Mutations in a minibinder against a bacterial metal-binding protein, taken one variant at a time

The target is a bacterial metal-binding protein, and the sequence used here may be just one domain of it.

Target sequence: MNEKHTVFVCTTCASTWQDGKRVGVSGGQILFDRLTQLYEEWQLAPEFSLQAVECMSACNSPCVVTFAAAGKCTYVFGTLPAEDSAAAILECASKYHAKNDGLLPWSERPEPLKKGIVARVPPMSS

The site is a patch of strands and loops with two characters. One part is nonpolar: Phe8, Val53, Ala68, Ala70, Val118, Val121 and Met124 offer greasy surface. The other is positively charged, with Arg109, Lys114, Lys115 and Arg120 close to one another. The target strand around Val118 to Val121 also has backbone groups that a binder can pair with.

The binder is a 64-residue minibinder.

Starting design: SMTIEEYVEEIKKLAKAMGNSVEVFSVKGGDDDEDKWTDLTDEEIVKVVYKVLLAWYKLQKEQQ

The predicted pose of the binder on its target:
């Protein structure tokens, strides 16, 4: 069961801290939970793994989501609104899946993902 | 705290451990003229890339 495309979601973004402990629900966790809900009805769910990741060091650009797949560009998107981005993220992930090299031209990306790119890593050769 | 160059070296090591070879990559400036990038510094960006690759490497090991 290997594959695949992966969506990484940073769940520590937009956290509040008291006495060294996270309090409340982070924006990243909100986004992850909404993605999980939509994922249940998403036709490409078998092709993707949705992974929560703590501390991606992008706290200044919340929320942060990454698309990764073998042989494709890796995209790291930031500044994604926690409560409104989940559907756009999966729409964009569907387009990413359809591209052999994972390249996502600006015009093909949904609005929340047209801006705020943190990084684009070229495909790693095998 | 590690320098940018130290993070780049760790990124290369992770890529190699994942069965890939990678040349040093630019994390900004692309071929896509329409993109708007974050205001993060190069140091901040390279840390993010390192953590993404580490998470991906760990996921691959769990699935072996």
């Amino acid at each position: 069961m290997n594959e695949k495309h992966t969506v990484f979601v940073c769940t520590t973004c937009a956290s509040t801290w008291q006495d060294g402990k996270r309090v409340g629900v982070s924006g990243g966790q909100i986004l992850f939970d909404r993605l999980t809900q939509l994922y249940e009805e998403w036709q490409l769910a078998p092709e993707f793994s949705l992974q929560a990741v703590e501390c991606m060091s992008a706290c200044n650009s919340p929320c942060v989501v990454t698309f990764a797949a073998a042989g494709k560009c890796t995209y790291v998107f930031g500044t994604l609104p926690a409560e409104d981005s989940a559907a756009a993220i999966l729409e964009c992930a569907s387009k990413y899946h359809a591209k052999n090299d994972g390249l996502l031209p600006w015009s093909e990306r949904p609005e929340p993902l047209k801006k705020g790119i943190v990084a684009r890593v070229p495909p790693m050769s095998s | 705290s590690m320098t940018i160059e130290e993070y780049v070296e760790e990124i290369k090591k992770l890529a190699k451990a994942m069965g890939n070879s990678v040349e040093v990559f630019s994390v900004k400036g692309g071929d896509d003229d329409e993109d708007k990038w974050t205001d993060l510094t190069d140091e901040e960006i390279v840390k993010v890339v390192y953590k993404v690759l580490l998470a991906w490497y760990k996921l691959q090991k769990e699935q072996q």

Its second helix lies over the nonpolar part, with Val48, Val52, Ala55, Trp56 and Leu59 facing the target. The long loop before that helix runs along the charged part, where Asp35 forms salt bridges with target Arg109 and Arg120, and Trp37 covers target Ile117, Val118 and Ala119. An earlier stretch, Asn20 to Phe25, reaches target Val121, Met124 and Ser125. All structures and outcomes here are computed, not measured: each verdict on binding reflects how a structure prediction model scores that variant's interface. "The parent" means the best design so far, and each variant is built on it.

1. The first variant carries D32G. Asp32 sits in the binder's long loop and makes only marginal contact with target Arg120. Next to the parent, the D32G variant is predicted to bind the target about equally well, so the parent stays. Gly32 has no steady contact, and the hydrogen bonds between binder Ser21 and target Ser125 disappear from the model. Asp32 probably contributes little because its charge never settles against the arginine.

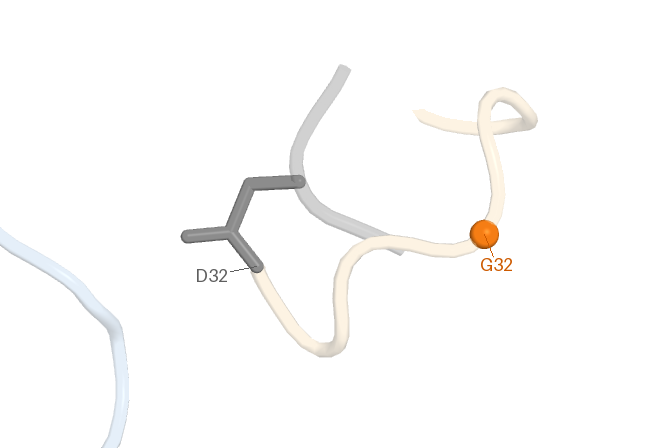
Close-up of D32G, the old binder laid onto the new pose, with the old side chain gray, the new residue orange and blue reserved for target residues, none of which is close enough to be drawn. Here and below, any dashes link polar atoms that lie close in one sampled model; the text counts only contacts that most of the models share.

2. Next is E23I. Glu23 is a loop residue with no steady contact to the target. Predicted binding of the binder after E23I is roughly on par with that of the parent, which is kept. Ile23 does find nonpolar company, resting against target Val121 and Met124, but binder Val22 lets go of Met124 and Ser21 loses its hydrogen bonds to Ser125. The likely reading is an exchange of contacts, with no clear net gain.

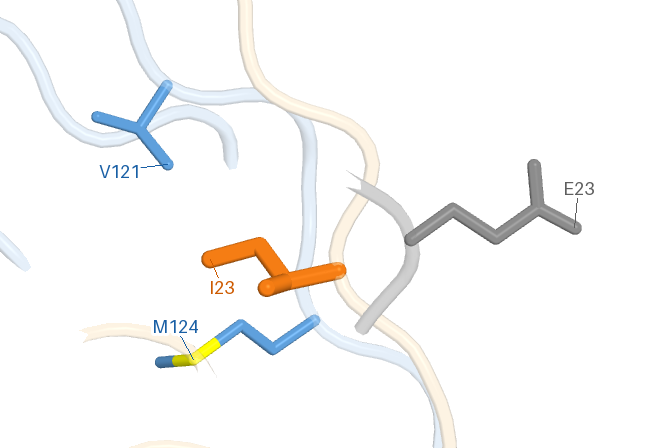
Close-up of E23I, with target Val121 and Met124 drawn.

3. This variant has D35Y, at the loop position that forms salt bridges with target Arg109 and Arg120 and also touches Ile117. Predicted change in binding for D35Y: essentially none, and the parent carries on. Tyr35 keeps the contact with Ile117 but gives up both salt bridges, and the neighboring Lys36 loses its backbone pairing with target Gly116 and Ile117. Perhaps the aromatic ring's nonpolar contact makes up for some of the lost charge pairing.

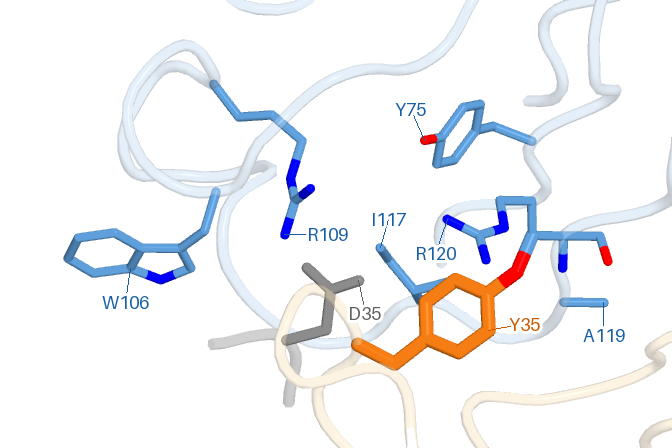
Close-up of D35Y, with target Tyr75, Trp106, Arg109, Ile117, Ala119 and Arg120 drawn.

4. It is D33P that is evaluated here, in the same loop, where Asp33 has no steady contact with the target. The resulting binder is predicted to be about as tight a binder of the target as the parent, so nothing is carried forward. Pro33 has no steady contact either. With nothing at the interface gained or lost, a flat result is unsurprising.

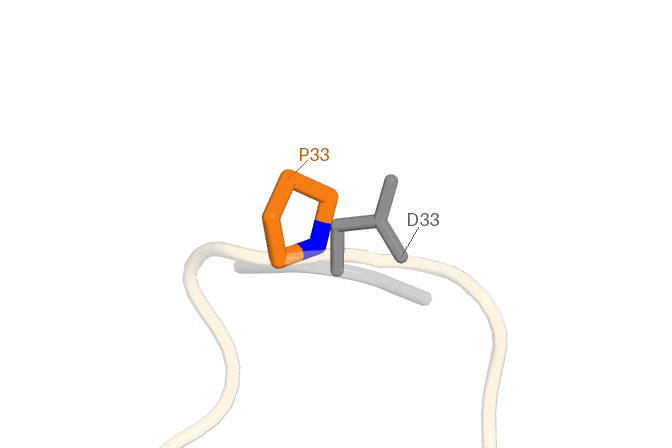
Close-up of D33P, with no target residue close enough to be drawn.

5. W37I+K51V changes two contact residues together. Trp37, in the loop, covers target Ile117, Val118 and Ala119; Lys51, on the second helix, lies against Met56 and Ser57 and hydrogen-bonds to Ser57. Next to the parent, the W37I+K51V variant is predicted to bind about equally well, and the parent is retained. Ile37 touches a wider set of target residues, Ser61, Gly78, Thr79, Gly116, Ile117 and Val118, while Val51 makes only marginal contact with Glu54 and Met56. Isoleucine is still nonpolar, which suits this surface, but the pair can't be separated.

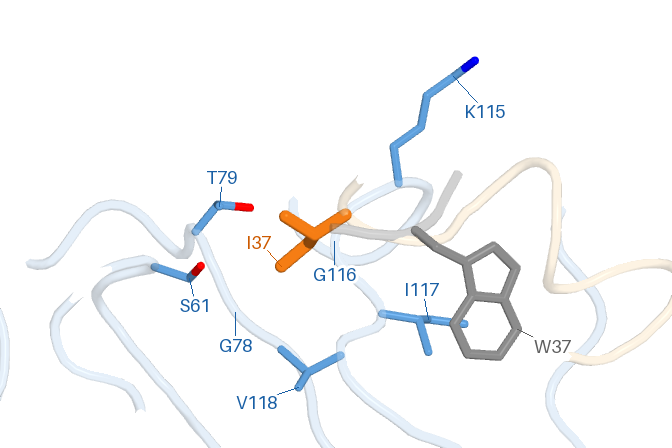
Close-up of W37I from the double variant, with target Ser61, Gly78, Thr79, Lys115, Gly116, Ile117 and Val118 drawn.

6. V48S+Q63R pairs two positions on the second helix. Val48 rests on target Ala58 and Val118; Gln63, near the chain's end, only grazes Met1 and Asn2. Predicted binding after V48S+Q63R is about on par with that of the parent, which remains in place. Ser48 swaps nonpolar contact for a hydrogen bond to the backbone of Met56, and Arg63 forms a salt bridge with target Glu3 plus a hydrogen bond to Ser49. The new polar contacts may offset the lost nonpolar ones, though the two mutations are not tested apart.

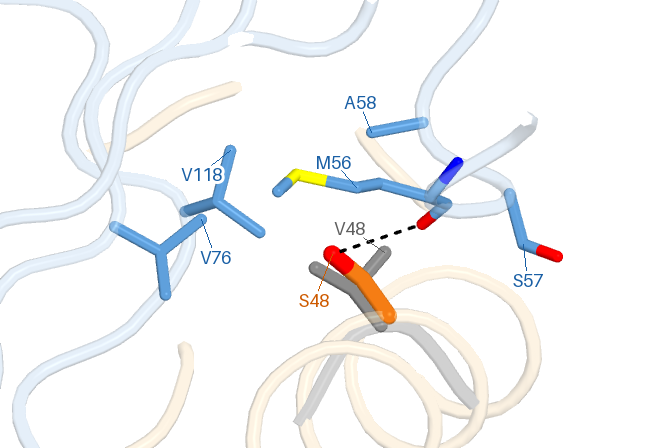
Close-up of V48S from the double variant, with target Met56, Ser57, Ala58, Val76 and Val118 drawn.

7. A15T+D35H returns to position 35 and adds a change on the first helix, where Ala15 only just reaches target Met124. Asp35 again starts with its salt bridges to Arg109 and Arg120 and its contact with Ile117. Predicted change in binding for A15T+D35H: none to speak of, so the parent stands. Thr15 has no steady contact. His35 turns to target Trp106, stacking up nonpolar contact and a hydrogen bond there in place of the salt bridges. An aromatic, polar side chain plausibly suits a tryptophan neighbor, which may help explain why the loss of charge costs so little.

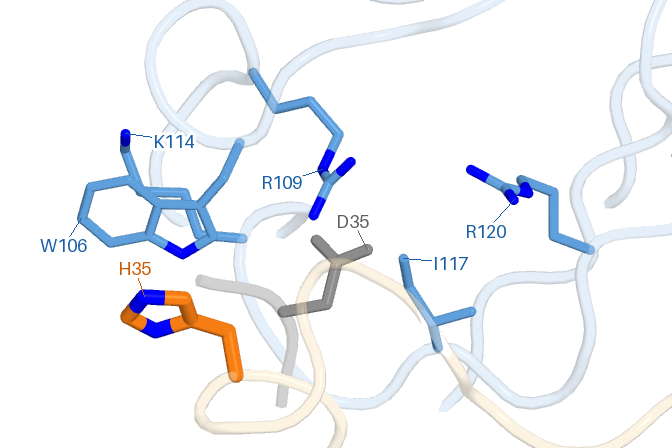
Close-up of D35H from the double variant, with target Trp106, Arg109, Lys114, Ile117 and Arg120 drawn.

8. K51R is a conservative swap on the second helix, where Lys51 contacts target Met56 and Ser57 and hydrogen-bonds to Ser57. The variant is predicted to be about as tight a binder of the target as the parent, and the parent is kept. Arg51 contacts Met56 and hydrogen-bonds to the backbone of Cys55. Both side chains are long and positively charged, so it makes sense that one can stand in for the other.

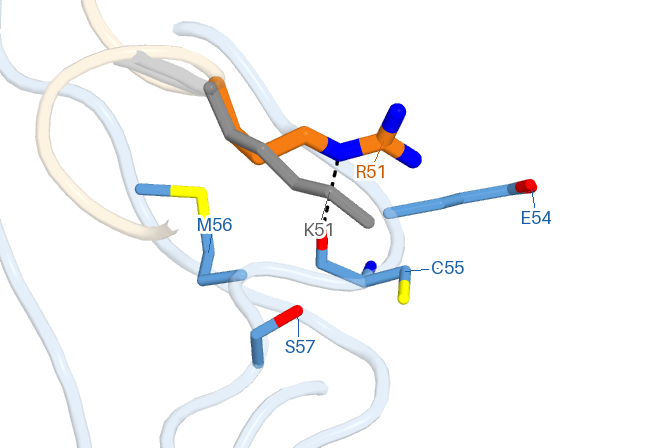
Close-up of K51R, with target Glu54, Cys55, Met56 and Ser57 drawn.

9. K51R+Q63V repeats that swap and adds valine at position 63, where Gln63 only grazes target Met1 and Asn2. Next to the parent, the K51R+Q63V variant is predicted to bind about equally well, so no change is carried forward. Arg51 now lies against Cys55 and Met56 without a hydrogen bond, and Val63 makes only slight contact with Met1 and Glu3. Position 63 seems to sit too far out for a small nonpolar side chain to find much to cover.

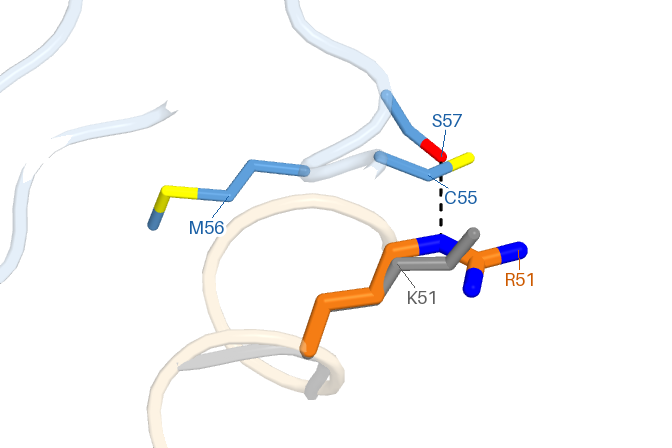
Close-up of K51R from the double variant, with target Cys55, Met56 and Ser57 drawn.

10. L40A trims a loop leucine that covers target Val118. Predicted binding after L40A is close to that of the parent, which stays. Ala40 makes no steady contact, and binder Ile45 also leaves Val118, while Val48 picks up Val76. Alanine is probably too short to reach the target, but other nonpolar residues still cover this area.

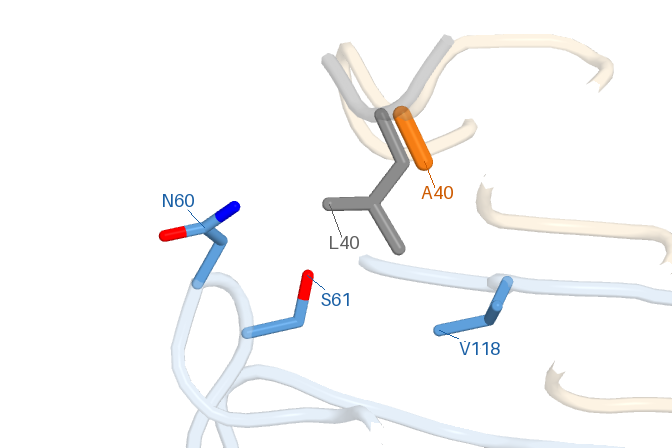
Close-up of L40A, with target Asn60, Ser61 and Val118 drawn.

11. W37A cuts the loop tryptophan that lies over target Ile117, Val118 and Ala119 down to a methyl group. Predicted change in binding for W37A: about none, and the parent is unchanged. Ala37 only brushes Gly116 and Ile117, and binder Glu34 loses its contact with Trp106. Losing so much nonpolar contact would be expected to cost something, and the contacts don't explain why the prediction stays level.

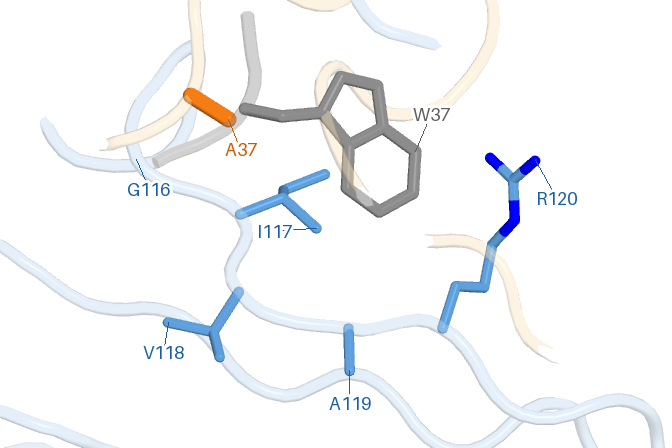
Close-up of W37A, with target Gly116, Ile117, Val118, Ala119 and Arg120 drawn.

12. F25I replaces a loop phenylalanine that rests on target Val121. The variant is predicted to be about as tight a binder of the target as the parent, so the parent goes on. Ile25 has no steady contact, probably because it is smaller than the aromatic ring. That single contact does not seem to weigh heavily in this background.

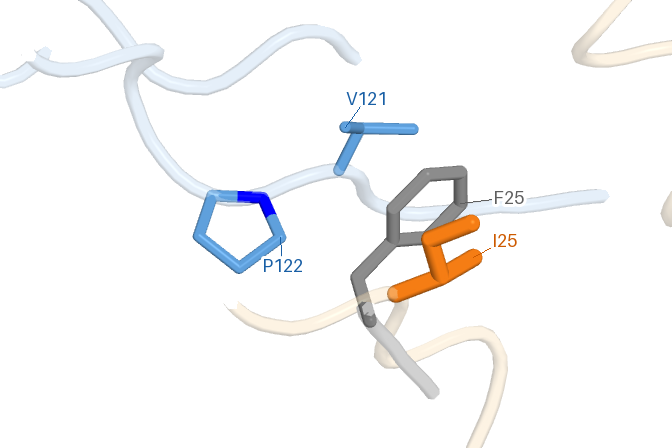
Close-up of F25I, with target Val121 and Pro122 drawn.

13. D31P acts on another loop aspartate, one that comes only marginally close to target Arg120. Next to the parent, the D31P variant is predicted to bind about equally well, and the parent is retained. Pro31 has no steady contact. Binder Trp37 gains contact with Arg120, while Phe25 leaves Val121 and Ser21 loses a hydrogen bond to Ser125. As with Asp32, a charge that barely engages the arginine is probably cheap to remove.

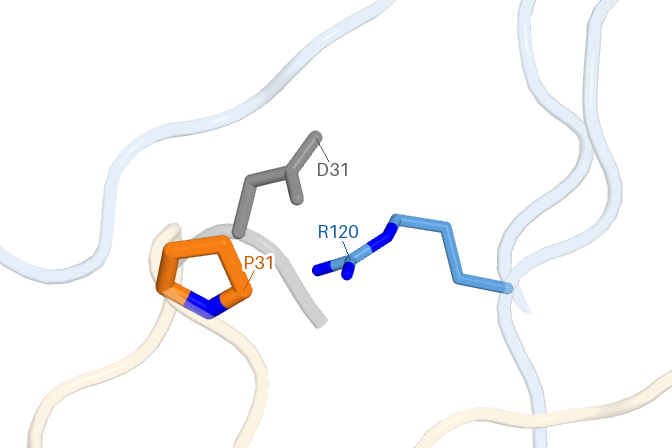
Close-up of D31P, with target Arg120 drawn.

14. N20V+Q63L combines a loop position with the outlying helix position. Asn20 lies against target Met124 and Ser125; Gln63 just grazes Met1 and Asn2. Predicted binding after N20V+Q63L is about on par with that of the parent, which holds its place. Val20 touches the same two residues as asparagine did, and Leu63 has no steady contact. Valine is nonpolar but short, which may be why it reaches nothing new.

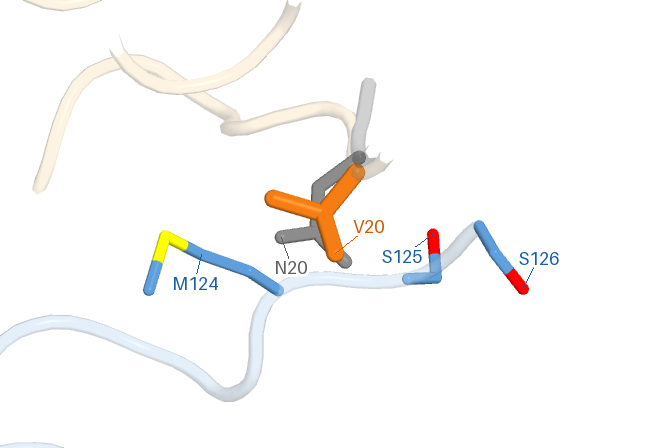
Close-up of N20V from the double variant, with target Met124, Ser125 and Ser126 drawn.

15. E34A removes a loop glutamate whose side chain lies against target Trp106. Predicted change in binding for E34A: practically none, so the parent stays. Ala34 has no steady contact, and nothing else at the interface shifts notably. A charged side chain against an indole ring is probably not worth much here.

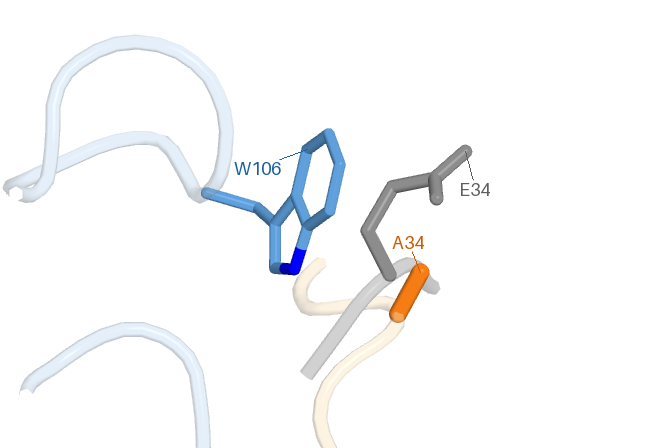
Close-up of E34A, with target Trp106 drawn.

16. N20L+D32G brings leucine to position 20, where Asn20 contacts target Met124 and Ser125, together with glycine at position 32, where Asp32 only grazes Arg120. The resulting binder is predicted to be a much tighter binder of the target than the parent, and it becomes the new parent. Leu20 reaches Ala70, Met124 and Ser126. Nearby, binder Ser26 settles on Pro122, and Val27 and Gly29 pair backbone to backbone with Arg120. Leucine's longer nonpolar side chain plausibly suits Ala70 and Met124. D32G alone is flat in the original background, but N20L is never tested alone, so the gain belongs to the pair.

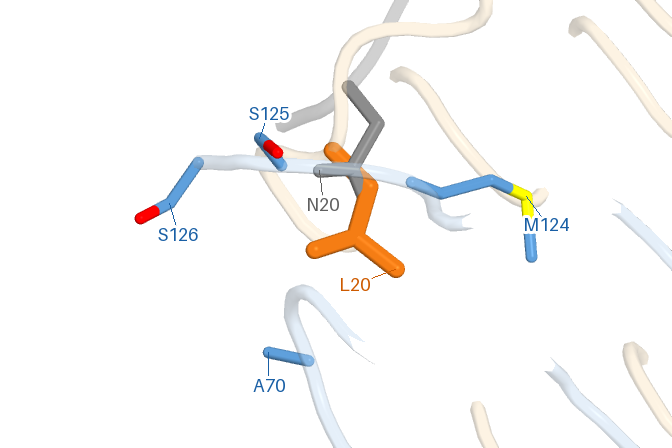
Close-up of N20L from the double variant, with target Ala70, Met124, Ser125 and Ser126 drawn.

17. D33P comes back, now on the parent with Leu20 and Gly32. Here Asp33 hydrogen-bonds to the backbone of target Trp106, a contact it lacks in the starting design. Next to the parent, the D33P variant is predicted to bind the target better, and it takes over as parent. Pro33 has no steady contact and the hydrogen bond is gone, so the contacts don't account for the gain. Proline does restrict the backbone, which might help hold this loop in shape, but the same mutation is flat in the starting design, so any benefit depends on background.

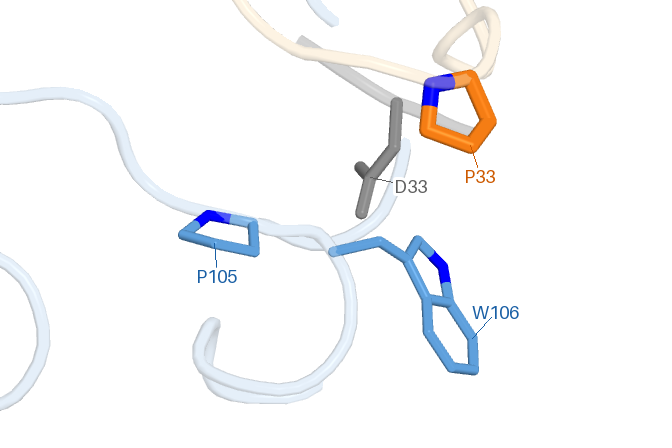
Close-up of D33P, with target Pro105 and Trp106 drawn.

18. S26V swaps a small polar loop residue, which rests on target Pro122, for a nonpolar one. Predicted binding after S26V is much worse than that of the parent, so serine stays. Val26 only grazes Arg120. Around it, Leu20 leaves Ala70, Phe25 leaves Val121, and Lys28 loses its backbone pairing with Arg120. Valine is bulkier than serine, and the likely reading is that it disturbs how this whole stretch sits.

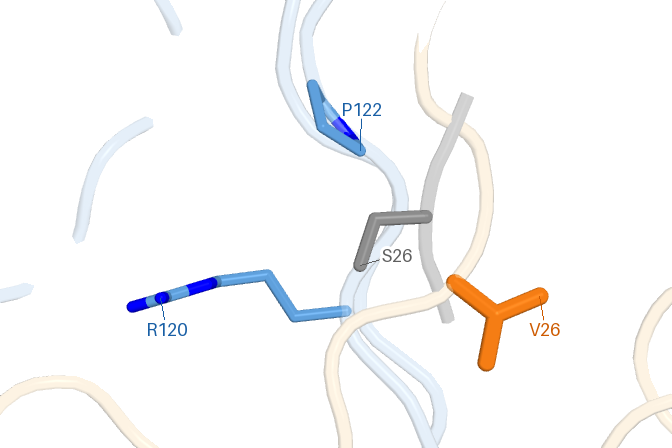
Close-up of S26V, with target Arg120 and Pro122 drawn.

19. V48W puts the largest side chain at a helix position where Val48 fits against target Ser57, Ala58 and Val118. The resulting binder is predicted to be a far looser binder of the target than the parent, which is kept. The model no longer settles on a trustworthy placement for this binder, so there are no new contacts to interpret. Tryptophan is probably too bulky for a spot that valine fills.

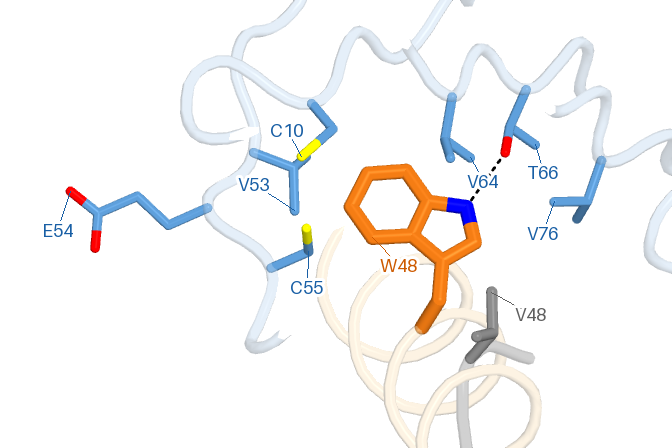
Close-up of V48W, with target Cys10, Val53, Glu54, Cys55, Val64, Thr66 and Val76 drawn.

The best design overall is the variant from paragraph 17, which carries N20L+D32G+D33P relative to the start and is predicted to bind far better than it.

Best design: SMTIEEYVEEIKKLAKAMGLSVEVFSVKGGDGPEDKWTDLTDEEIVKVVYKVLLAWYKLQKEQQ

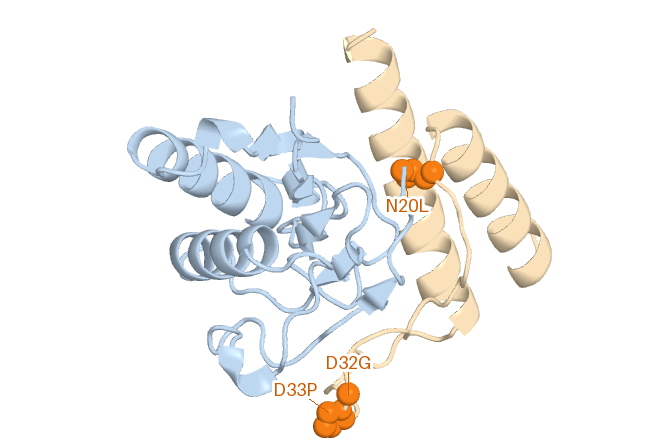
The whole complex, with the target in pale blue, the binder in pale orange, and the side chains that differ from the start as orange spheres.

What does this target want from a binder? The predictions favor a nonpolar helix face over the target's greasy patch: Val48, Val52, Ala55, Trp56 and Leu59 carry it in the best design. Position 48 needs something compact. Valine works, serine is tolerated alongside Q63R, and tryptophan is strongly disfavored. At position 51, lysine and arginine look interchangeable, and valine also passes when paired with W37I.

In the loops, the predictions favor leucine at position 20, facing Ala70 and Met124, with glycine at 32, though the credit is shared between them. Valine at 20, tested with Q63L, shows no such gain. Keep position 26 small: serine there goes with an ordered stretch in which Val27, Lys28 and Gly29 pair with the backbone of Arg120, and valine costs a lot. Proline at 33 is favored only once Leu20 and Gly32 are present.

Asp35 matches the target's arginines by charge, and Trp37 covers Ile117 and Val118, so both are sensible to keep. Still, replacements at either position leave the prediction about level in the starting design, so neither is shown to be essential; nor are Phe25, Glu34 and Leu40. None of these is retested in the best design, where their weight could differ. The main things to avoid are bulk at position 48 and a branched nonpolar side chain at 26, and a new contact by itself is no promise of tighter predicted binding.